# A nanobody against a Bro-N domain-containing protein

A phenylalanine projects from a helix beside a strand in this site on the target, a Bro-N domain-containing protein from a termite gut metagenome. All structures and binding outcomes here are computed, not measured.

Target sequence, possibly one domain of the protein: MKTTEKGRLSITTDRNNKQVVVFQPINNTIWMNRNELCELFGVYMQATNVAIDAIFKAKIFRVEDVCKCQRHVKGNRINYDITEVNLDVVVAMAFHLDSPNAMLLRKWFMEQLMRPKRIDFSLLNTTQNYSLN

Starting nanobody: QVQLVESGGGLVQAGGTLKLSCAASGSTSGIESMAWYRQAPGKQRELVASISDEGDTFYADSVKGRFTISKDNAENTLYLRMNSLKPEDTAVYYCKAFQRLRGRFIEYWGQGTQVTVSS

The two are predicted to dock like this:
Amino acid sequence: MKTTEKGRLSITTDRNNKQVVVFQPINNTIWMNRNELCELFGVYMQATNVAIDAIFKAKIFRVEDVCKCQRHVKGNRINYDITEVNLDVVVAMAFHLDSPNAMLLRKWFMEQLMRPKRIDFSLLNTTQNYSLN
Amino acid sequence: QVQLVESGGGLVQAGGTLKLSCAASGSTSGIESMAWYRQAPGKQRELVASISDEGDTFYADSVKGRFTISKDNAENTLYLRMNSLKPEDTAVYYCKAFQRLRGRFIEYWGQGTQVTVSS
Repeated sequence: MKTTEKGRLSITTDRNNKQVVVFQPINNTIWMNRNELCELFGVYMQATNVAIDAIFKAKIFRVEDVCKCQRHVKGNRINYDITEVNLDVVVAMAFHLDSPNAMLLRKWFMEQLMRPKRIDFSLLNTTQNYSLN
Repeated sequence: QVQLVESGGGLVQAGGTLKLSCAASGSTSGIESMAWYRQAPGKQRELVASISDEGDTFYADSVKGRFTISKDNAENTLYLRMNSLKPEDTAVYYCKAFQRLRGRFIEYWGQGTQVTVSS
């Protein structure tokens, strides 16, 4: 149930001892907590926290759009402790961190973006593909 | 802690102008944005306008072109100039500040100031 509700992004090893990326989004995203981010990127908690802080300091995301937070109300003050971040933050972290896993993920993300458009082979594969004058 | 005190509300005729103020005091370092929200009777609180510490602004469609948000960084005071007021603008207006700290974010809210627009 946890991966079904949050989606999944992980690096695993296949039977040939090759690293592969597993990406199973839910509603076009994933949600990861800090421990999951440490495991994904192969870094300690301090590097994860520093990366998250740097990404939000750059002001490329609004917190409410890309985070889940534990909310604590105290009078006219509301504290939001970040518990999970979405795919937007995970992608940004991959380009911020300098780890072997981050490098593998950056390459994988770029490959997904560069996939060719689906070509309609019925137009290319017909034996009656006539040249019109 | 940050404290927000709104002022400048009142009763005004339709088509009139008001300027709201929100003074921020206390530990104001790290405030990344401030905003005006409003809540009409029986309705949910809604964002009216916001301004970032870099000066970027946002306006709800219902107020765009009529309202202007601004901030005096030296005085830590947020303003909302409201022109061409309509009865639909009648609400309690709240000031909000958004502060980023290590590993958390904090919202602060003022007590609100009443704006009443008569036809």

Numbering is sequential along each chain, with no antibody scheme. Initially, binder F105, E107 and W109 form backbone hydrogen bonds with target Y80, I78 and N76, respectively. Each mutant is built from and compared with the working design, the best binder so far. Edits always name binder residues.

## CDR3 and its neighbouring loops

Problem: Does the nanobody bind better with E32Y and F105I?

Solution: No, predicted binding is worse, and both edits are dropped. Beforehand, binder E32 in CDR1 grazes target F56, while binder F105 in CDR3 rests against target F56, V63 and I82. The mutant cannot be placed reliably, so its contacts are unknown.

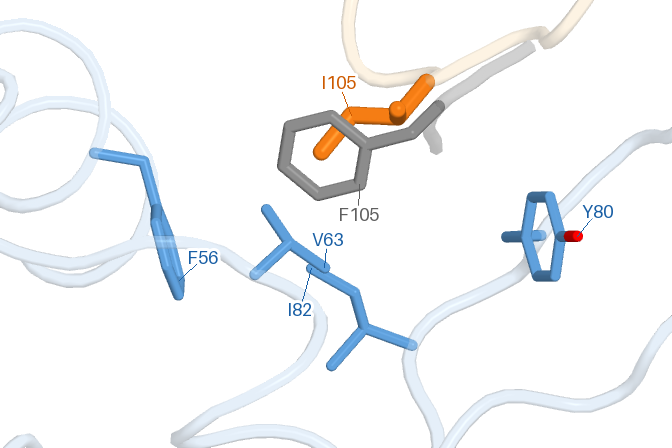
F105I is overlaid on the earlier pose, with the old side chain gray, the new one orange and target F56, V63, Y80 and I82 blue. Throughout, dashed lines are the polar contacts of just the one model drawn; only those that persist from model to model count as bonds in the text.

Problem: How do L101R and G103I alter recognition of the target?

Solution: Predicted recognition improves greatly, and both edits enter the working design. Binder position 101 has no stable contact either way. Where glycine only skimmed the surface, binder I103 lies against target R34, N49, I52 and D53. Binder R102 gains packing with target D53, while binder R104 loses packing with target D81. Isoleucine plausibly fills empty space, though its effect is not isolated.

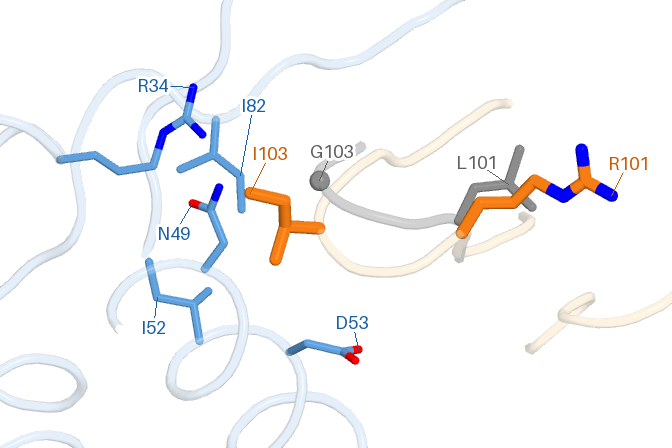
G103I and L101R appear with target R34, N49, I52, D53 and I82.

Problem: How does the mutant with F105Q and E107I bind compared with the working design?

Solution: It is predicted to bind far more weakly and is discarded. No dependable pose emerges. Glutamine replaces a ring in a hydrophobic patch, and isoleucine cannot reproduce the side-chain hydrogen bond from binder E107 to target Y80. Either loss could matter.

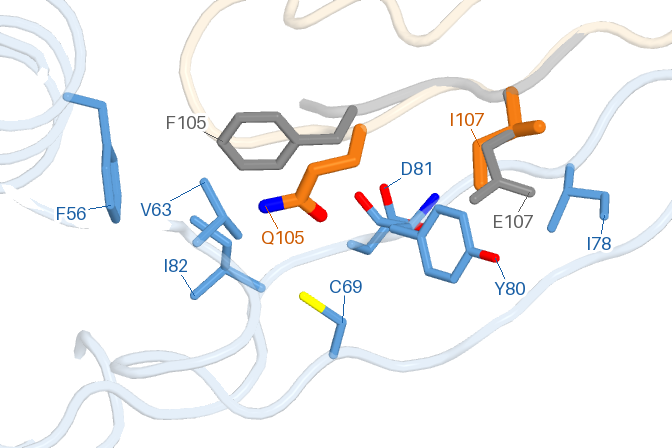
F105Q and E107I are overlaid on the earlier pose near target F56, V63, I78, Y80 and I82.

Problem: Do E54I and F105K disrupt association with the target?

Solution: Yes, modelled association is severely disrupted, and neither edit stays. The mutant's placement is uncertain. Isoleucine removes the CDR2 charge that pairs with target K59, while lysine would bring a charge to the nonpolar target F56, V63 and I82.

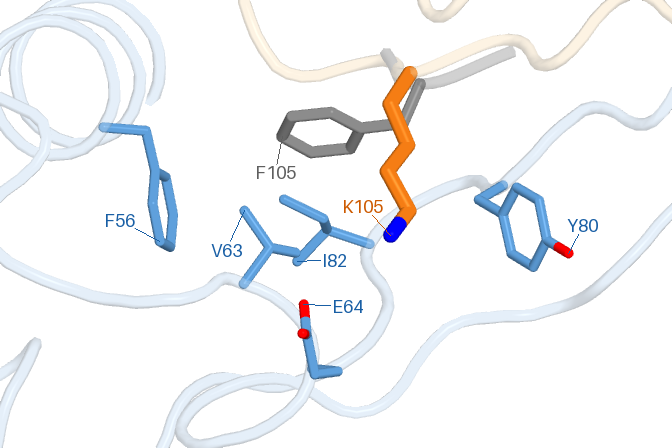
F105K is shown with target F56, V63, E64, Y80 and I82.

Problem: Are R104E and F105Y favourable or unfavourable for binding?

Solution: They are strongly unfavourable in the prediction and are dropped. There is no trustworthy pose. Binder R104 brushes target Y80 and D81, so glutamate might repel that aspartate. Alternatively, tyrosine's hydroxyl might fit poorly in the hydrophobic patch.

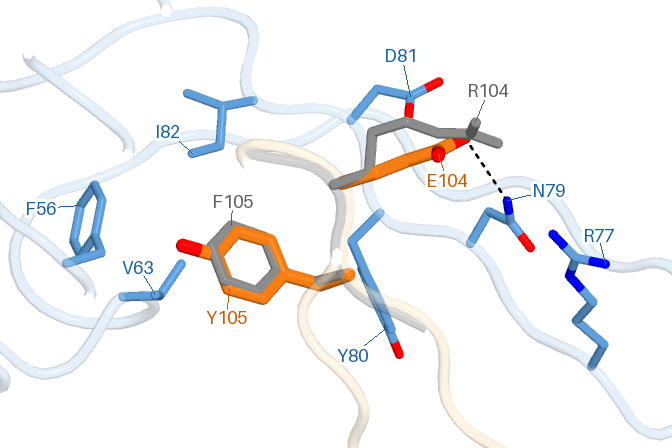
F105Y and R104E appear with target F56, V63, Y80, D81 and I82.

Problem: Does the nanobody bind better with D53E and R104N?

Solution: No, computed binding is worse, so the working design stands. Binder D53 in CDR2 forms a salt bridge with target K59, which the longer glutamate fails to keep. Binder position 104 stays in marginal contact. Binder R102 also loses its packing with target D53, and binder R100 nears the like charge of target K57.

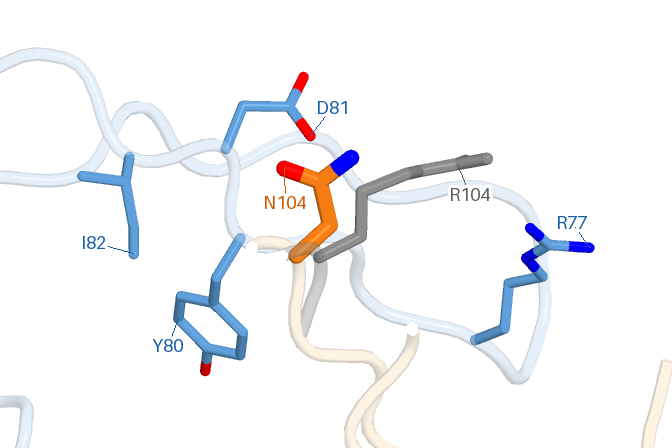
R104N is shown with target R77, Y80, D81 and I82.

## CDR3 along the target strand and helix

Problem: How do R102E and Y108F alter recognition?

Solution: Predicted recognition worsens, and neither edit is kept. Binder F108 rests on target R77 as tyrosine did, and binder W109 adds a hydrogen bond to target N76. However, binder E102 hardly reaches target D53, where arginine packed. Repulsion between the two acids is a plausible cause.

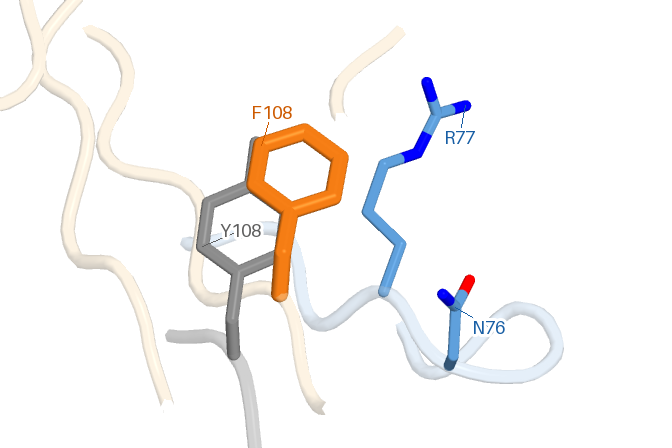
Y108F appears beside target N76 and R77.

Problem: How does the F105H mutant bind compared with the working design?

Solution: It is expected to bind far more weakly and is set aside. Histidine keeps the backbone bond to target Y80 and contact with target V63, but loses target F56 and I82. Binder I103 also stops packing against target D53. This single edit suggests that a smaller, more polar ring covers the patch inadequately.

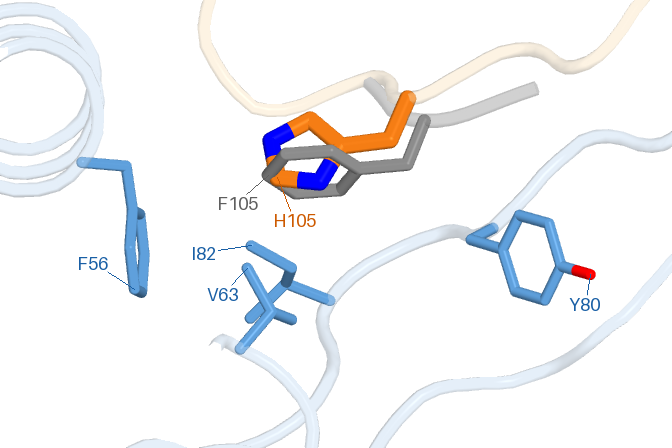
F105H is shown with target F56, V63, Y80 and I82.

Problem: Do F105W and Y108G disrupt association?

Solution: No, predicted association is about the same, and the edits are not adopted. Tryptophan preserves phenylalanine's contacts and adds packing with target Y80, whereas glycine gives up target R77 and only grazes target N76. Binder E107 gains packing with target I78, binder R102 loses it with target D53, and binder R100 approaches target K57. A large aromatic seems acceptable, although gains and losses may cancel.

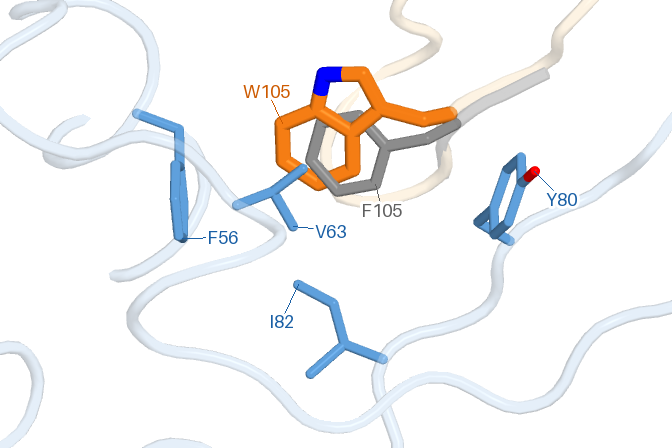
F105W appears among target F56, V63, Y80 and I82.

Problem: Are R102V and I106V favourable or unfavourable for binding?

Solution: They are predicted to be favourable, and both join the working design. Binder V102 lies against target N49 as well as target D53, and binder V106 retains target R77. Binder I103 trades packing with target D53 for a backbone hydrogen bond to target I82. The smaller side chains may let CDR3 pair further along the strand.

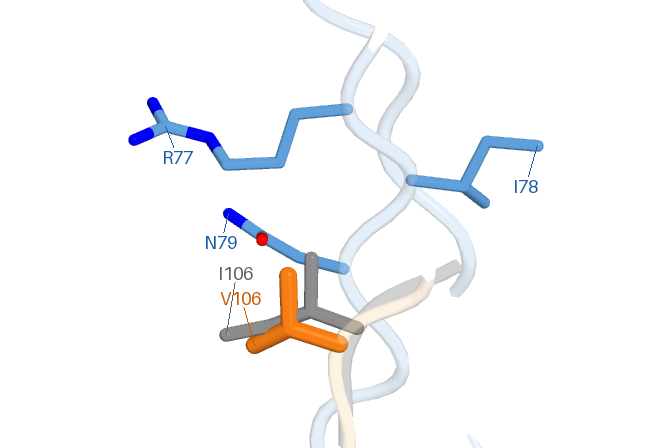
I106V is shown with target R77, I78 and N79.

Problem: Does the nanobody bind better with R104V and F105D?

Solution: No, modelled binding is far worse, and both are discarded. In the working design, binder R104 now lies against target N79 and forms a salt bridge with target D81. Valine cannot make that bridge, and aspartate would put a charge in the hydrophobic patch. Without a reliable pose, these explanations remain inferences.

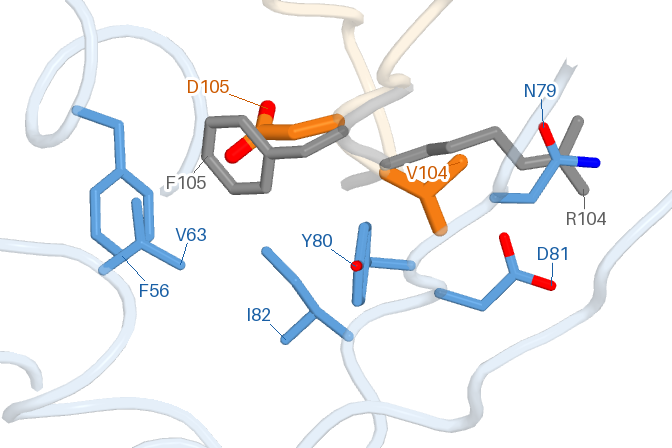
F105D and R104V are overlaid on the earlier pose near target F56, V63, N79, D81 and I82.

## CDR1 and CDR2

Problem: How does G30N alter recognition?

Solution: Predicted recognition improves, and the edit is carried forward. Neither residue at this CDR1 position holds a target contact. Elsewhere, binder V102 gains a backbone hydrogen bond to target D53, and binder E54 loses its bridge to target K59. The contacts do not clearly explain the gain.

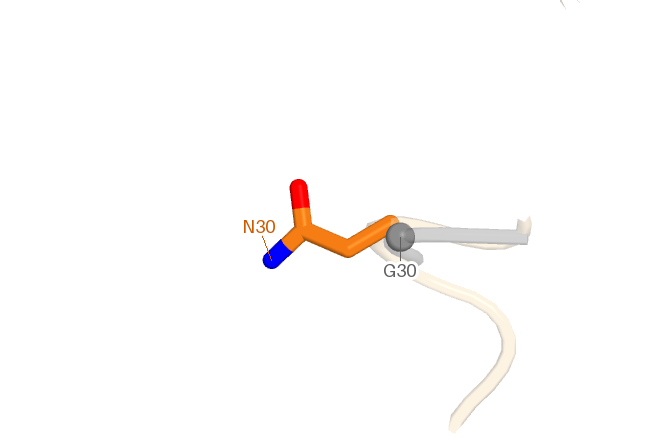
G30N is shown with no target residue close enough to draw.

Problem: How does the F58N mutant bind compared with the working design?

Solution: It is predicted to bind about as well and is not adopted. Neither side chain at this CDR2 position engages the target consistently, which fits the neutral result.

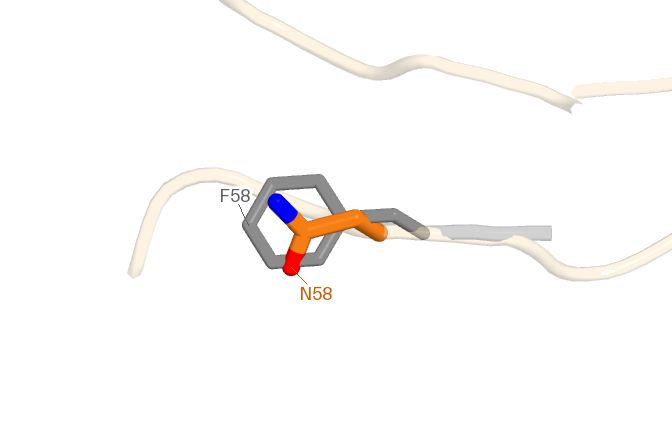
F58N appears with no target residue within drawing range.

Problem: Does D53F disrupt association?

Solution: Yes, computed association suffers greatly, and the edit is dropped. Phenylalanine loses the salt bridge to target K59 and finds no lasting contact. Binder V102 also loses its hydrogen bond to target D53. Binder E54 pairs with the lysine instead, apparently without compensating.

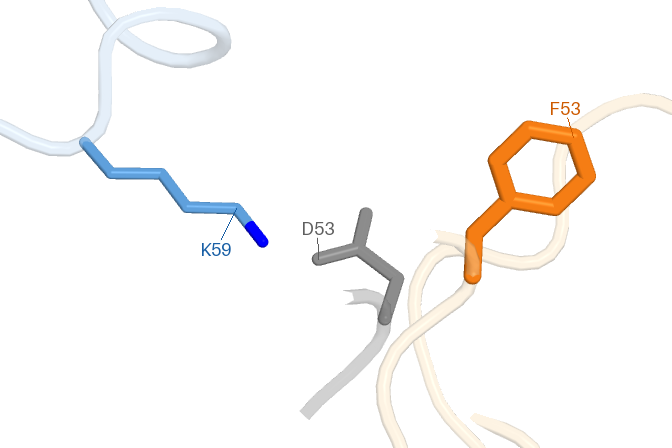
D53F is shown with target K59.

Problem: Is D53N favourable or unfavourable for binding?

Solution: It is predicted to be strongly unfavourable and is not kept. Asparagine has aspartate's size without its charge, and contact with target K59 disappears, suggesting that the charge matters. Binder R100 also leaves target F56 and nears target K57, while binder V102 loses its hydrogen bond to target D53.

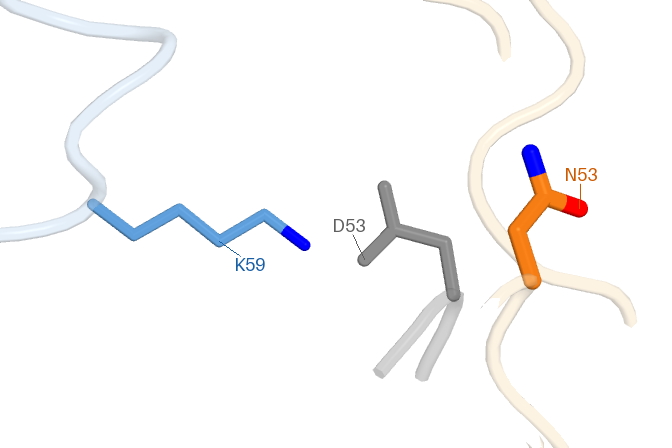
D53N appears with target K59.

## Polar positions across the loops

Problem: Does the present working design bind better with D53E and R104N?

Solution: No, this time predicted binding is far worse, and both are dropped. Binder N104 touches and hydrogen-bonds to target D81, replacing arginine's salt bridge. Binder E53 again misses target K59, which binder E54 takes up. Binder V102 loses its hydrogen bond, and binder R100 nears target K57. Length as well as charge may matter at binder position 53, though glutamate is never tested alone.

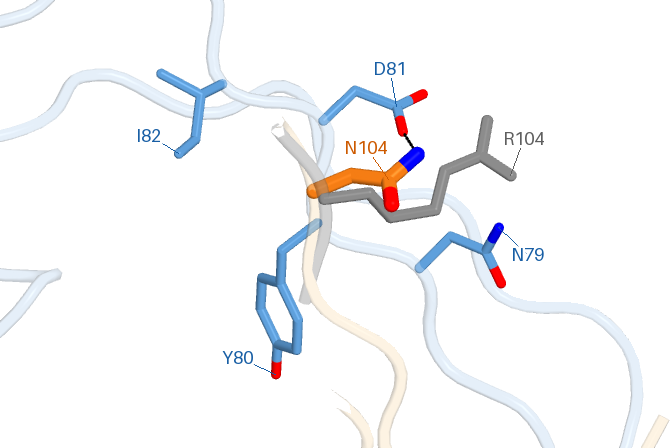
R104N is shown with target N79, Y80, D81 and I82.

Problem: How do R104Y and E107D alter recognition?

Solution: Modelled recognition worsens sharply, and neither edit stays. The mutant has no credible pose. Tyrosine removes the charge that pairs with target D81, and aspartate may be too short to match binder E107's packing and hydrogen bond with target Y80.

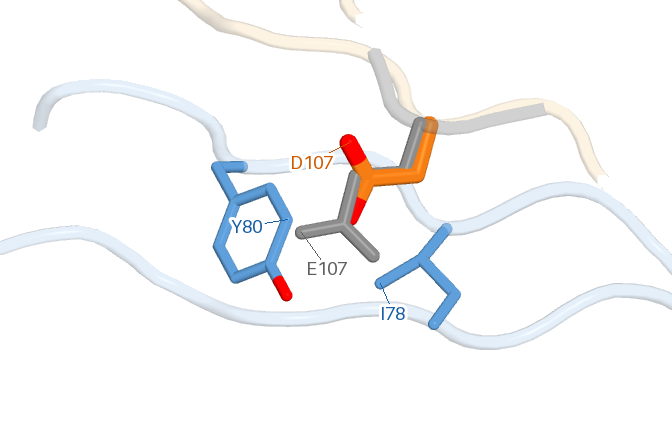
E107D is overlaid on the earlier pose beside target I78 and Y80.

Problem: How does the S29F mutant bind compared with the working design?

Solution: It is expected to bind much the same and is not adopted. This CDR1 position makes no persistent target contact as either serine or phenylalanine.

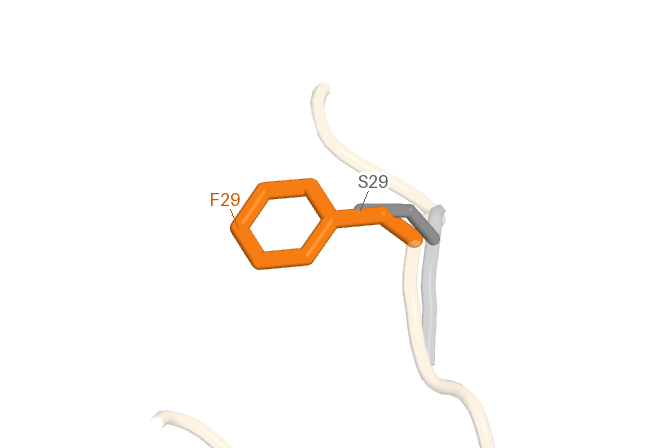
S29F appears with no target residue near enough to draw.

## The whole interface

The best design carries G30N, L101R, R102V, G103I and I106V. Its predicted binding is far better than the starting nanobody's, and its interface is modelled with confidence.

Final sequence: QVQLVESGGGLVQAGGTLKLSCAASGSTSNIESMAWYRQAPGKQRELVASISDEGDTFYADSVKGRFTISKDNAENTLYLRMNSLKPEDTAVYYCKAFQRRVIRFVEYWGQGTQVTVSS

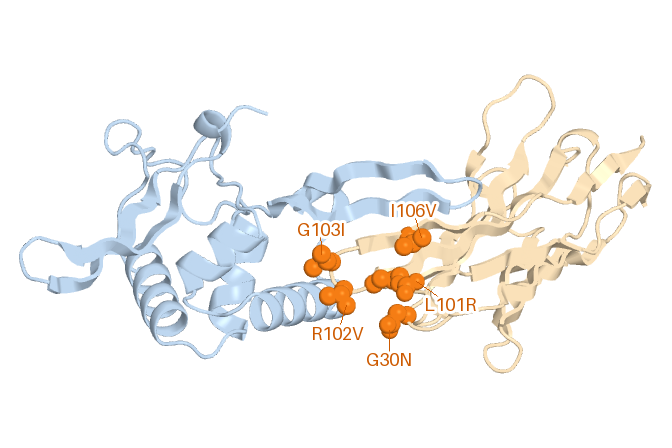
The final complex shows the target in pale blue, the binder in pale orange and side chains that differ from the start as orange spheres.

The predictions favour a CDR3 that runs along the target strand, with backbone bonds from binder I103, F105, E107 and framework W109 to target I82, Y80, I78 and N76. At binder position 105 they favour a large hydrophobic aromatic over target F56, V63 and I82: phenylalanine, or possibly tryptophan. Branched nonpolar residues at binder 102 and 103 suit the helical surface around target N49, while binder V106 and Y108 rest on target R77.

The favoured polar contacts are binder D53 with target K59, binder R104 with target D81, and binder E107 with target Y80. Binder R100, never edited, bridges to target D53 and lies against target F56 and K57.

The predictions argue against replacing binder D53, even conservatively, and against smaller, polar or charged residues at binder 105. More tentatively, since the evidence comes from paired edits, they disfavour acids at binder 102 or 104 and replacements for binder E107.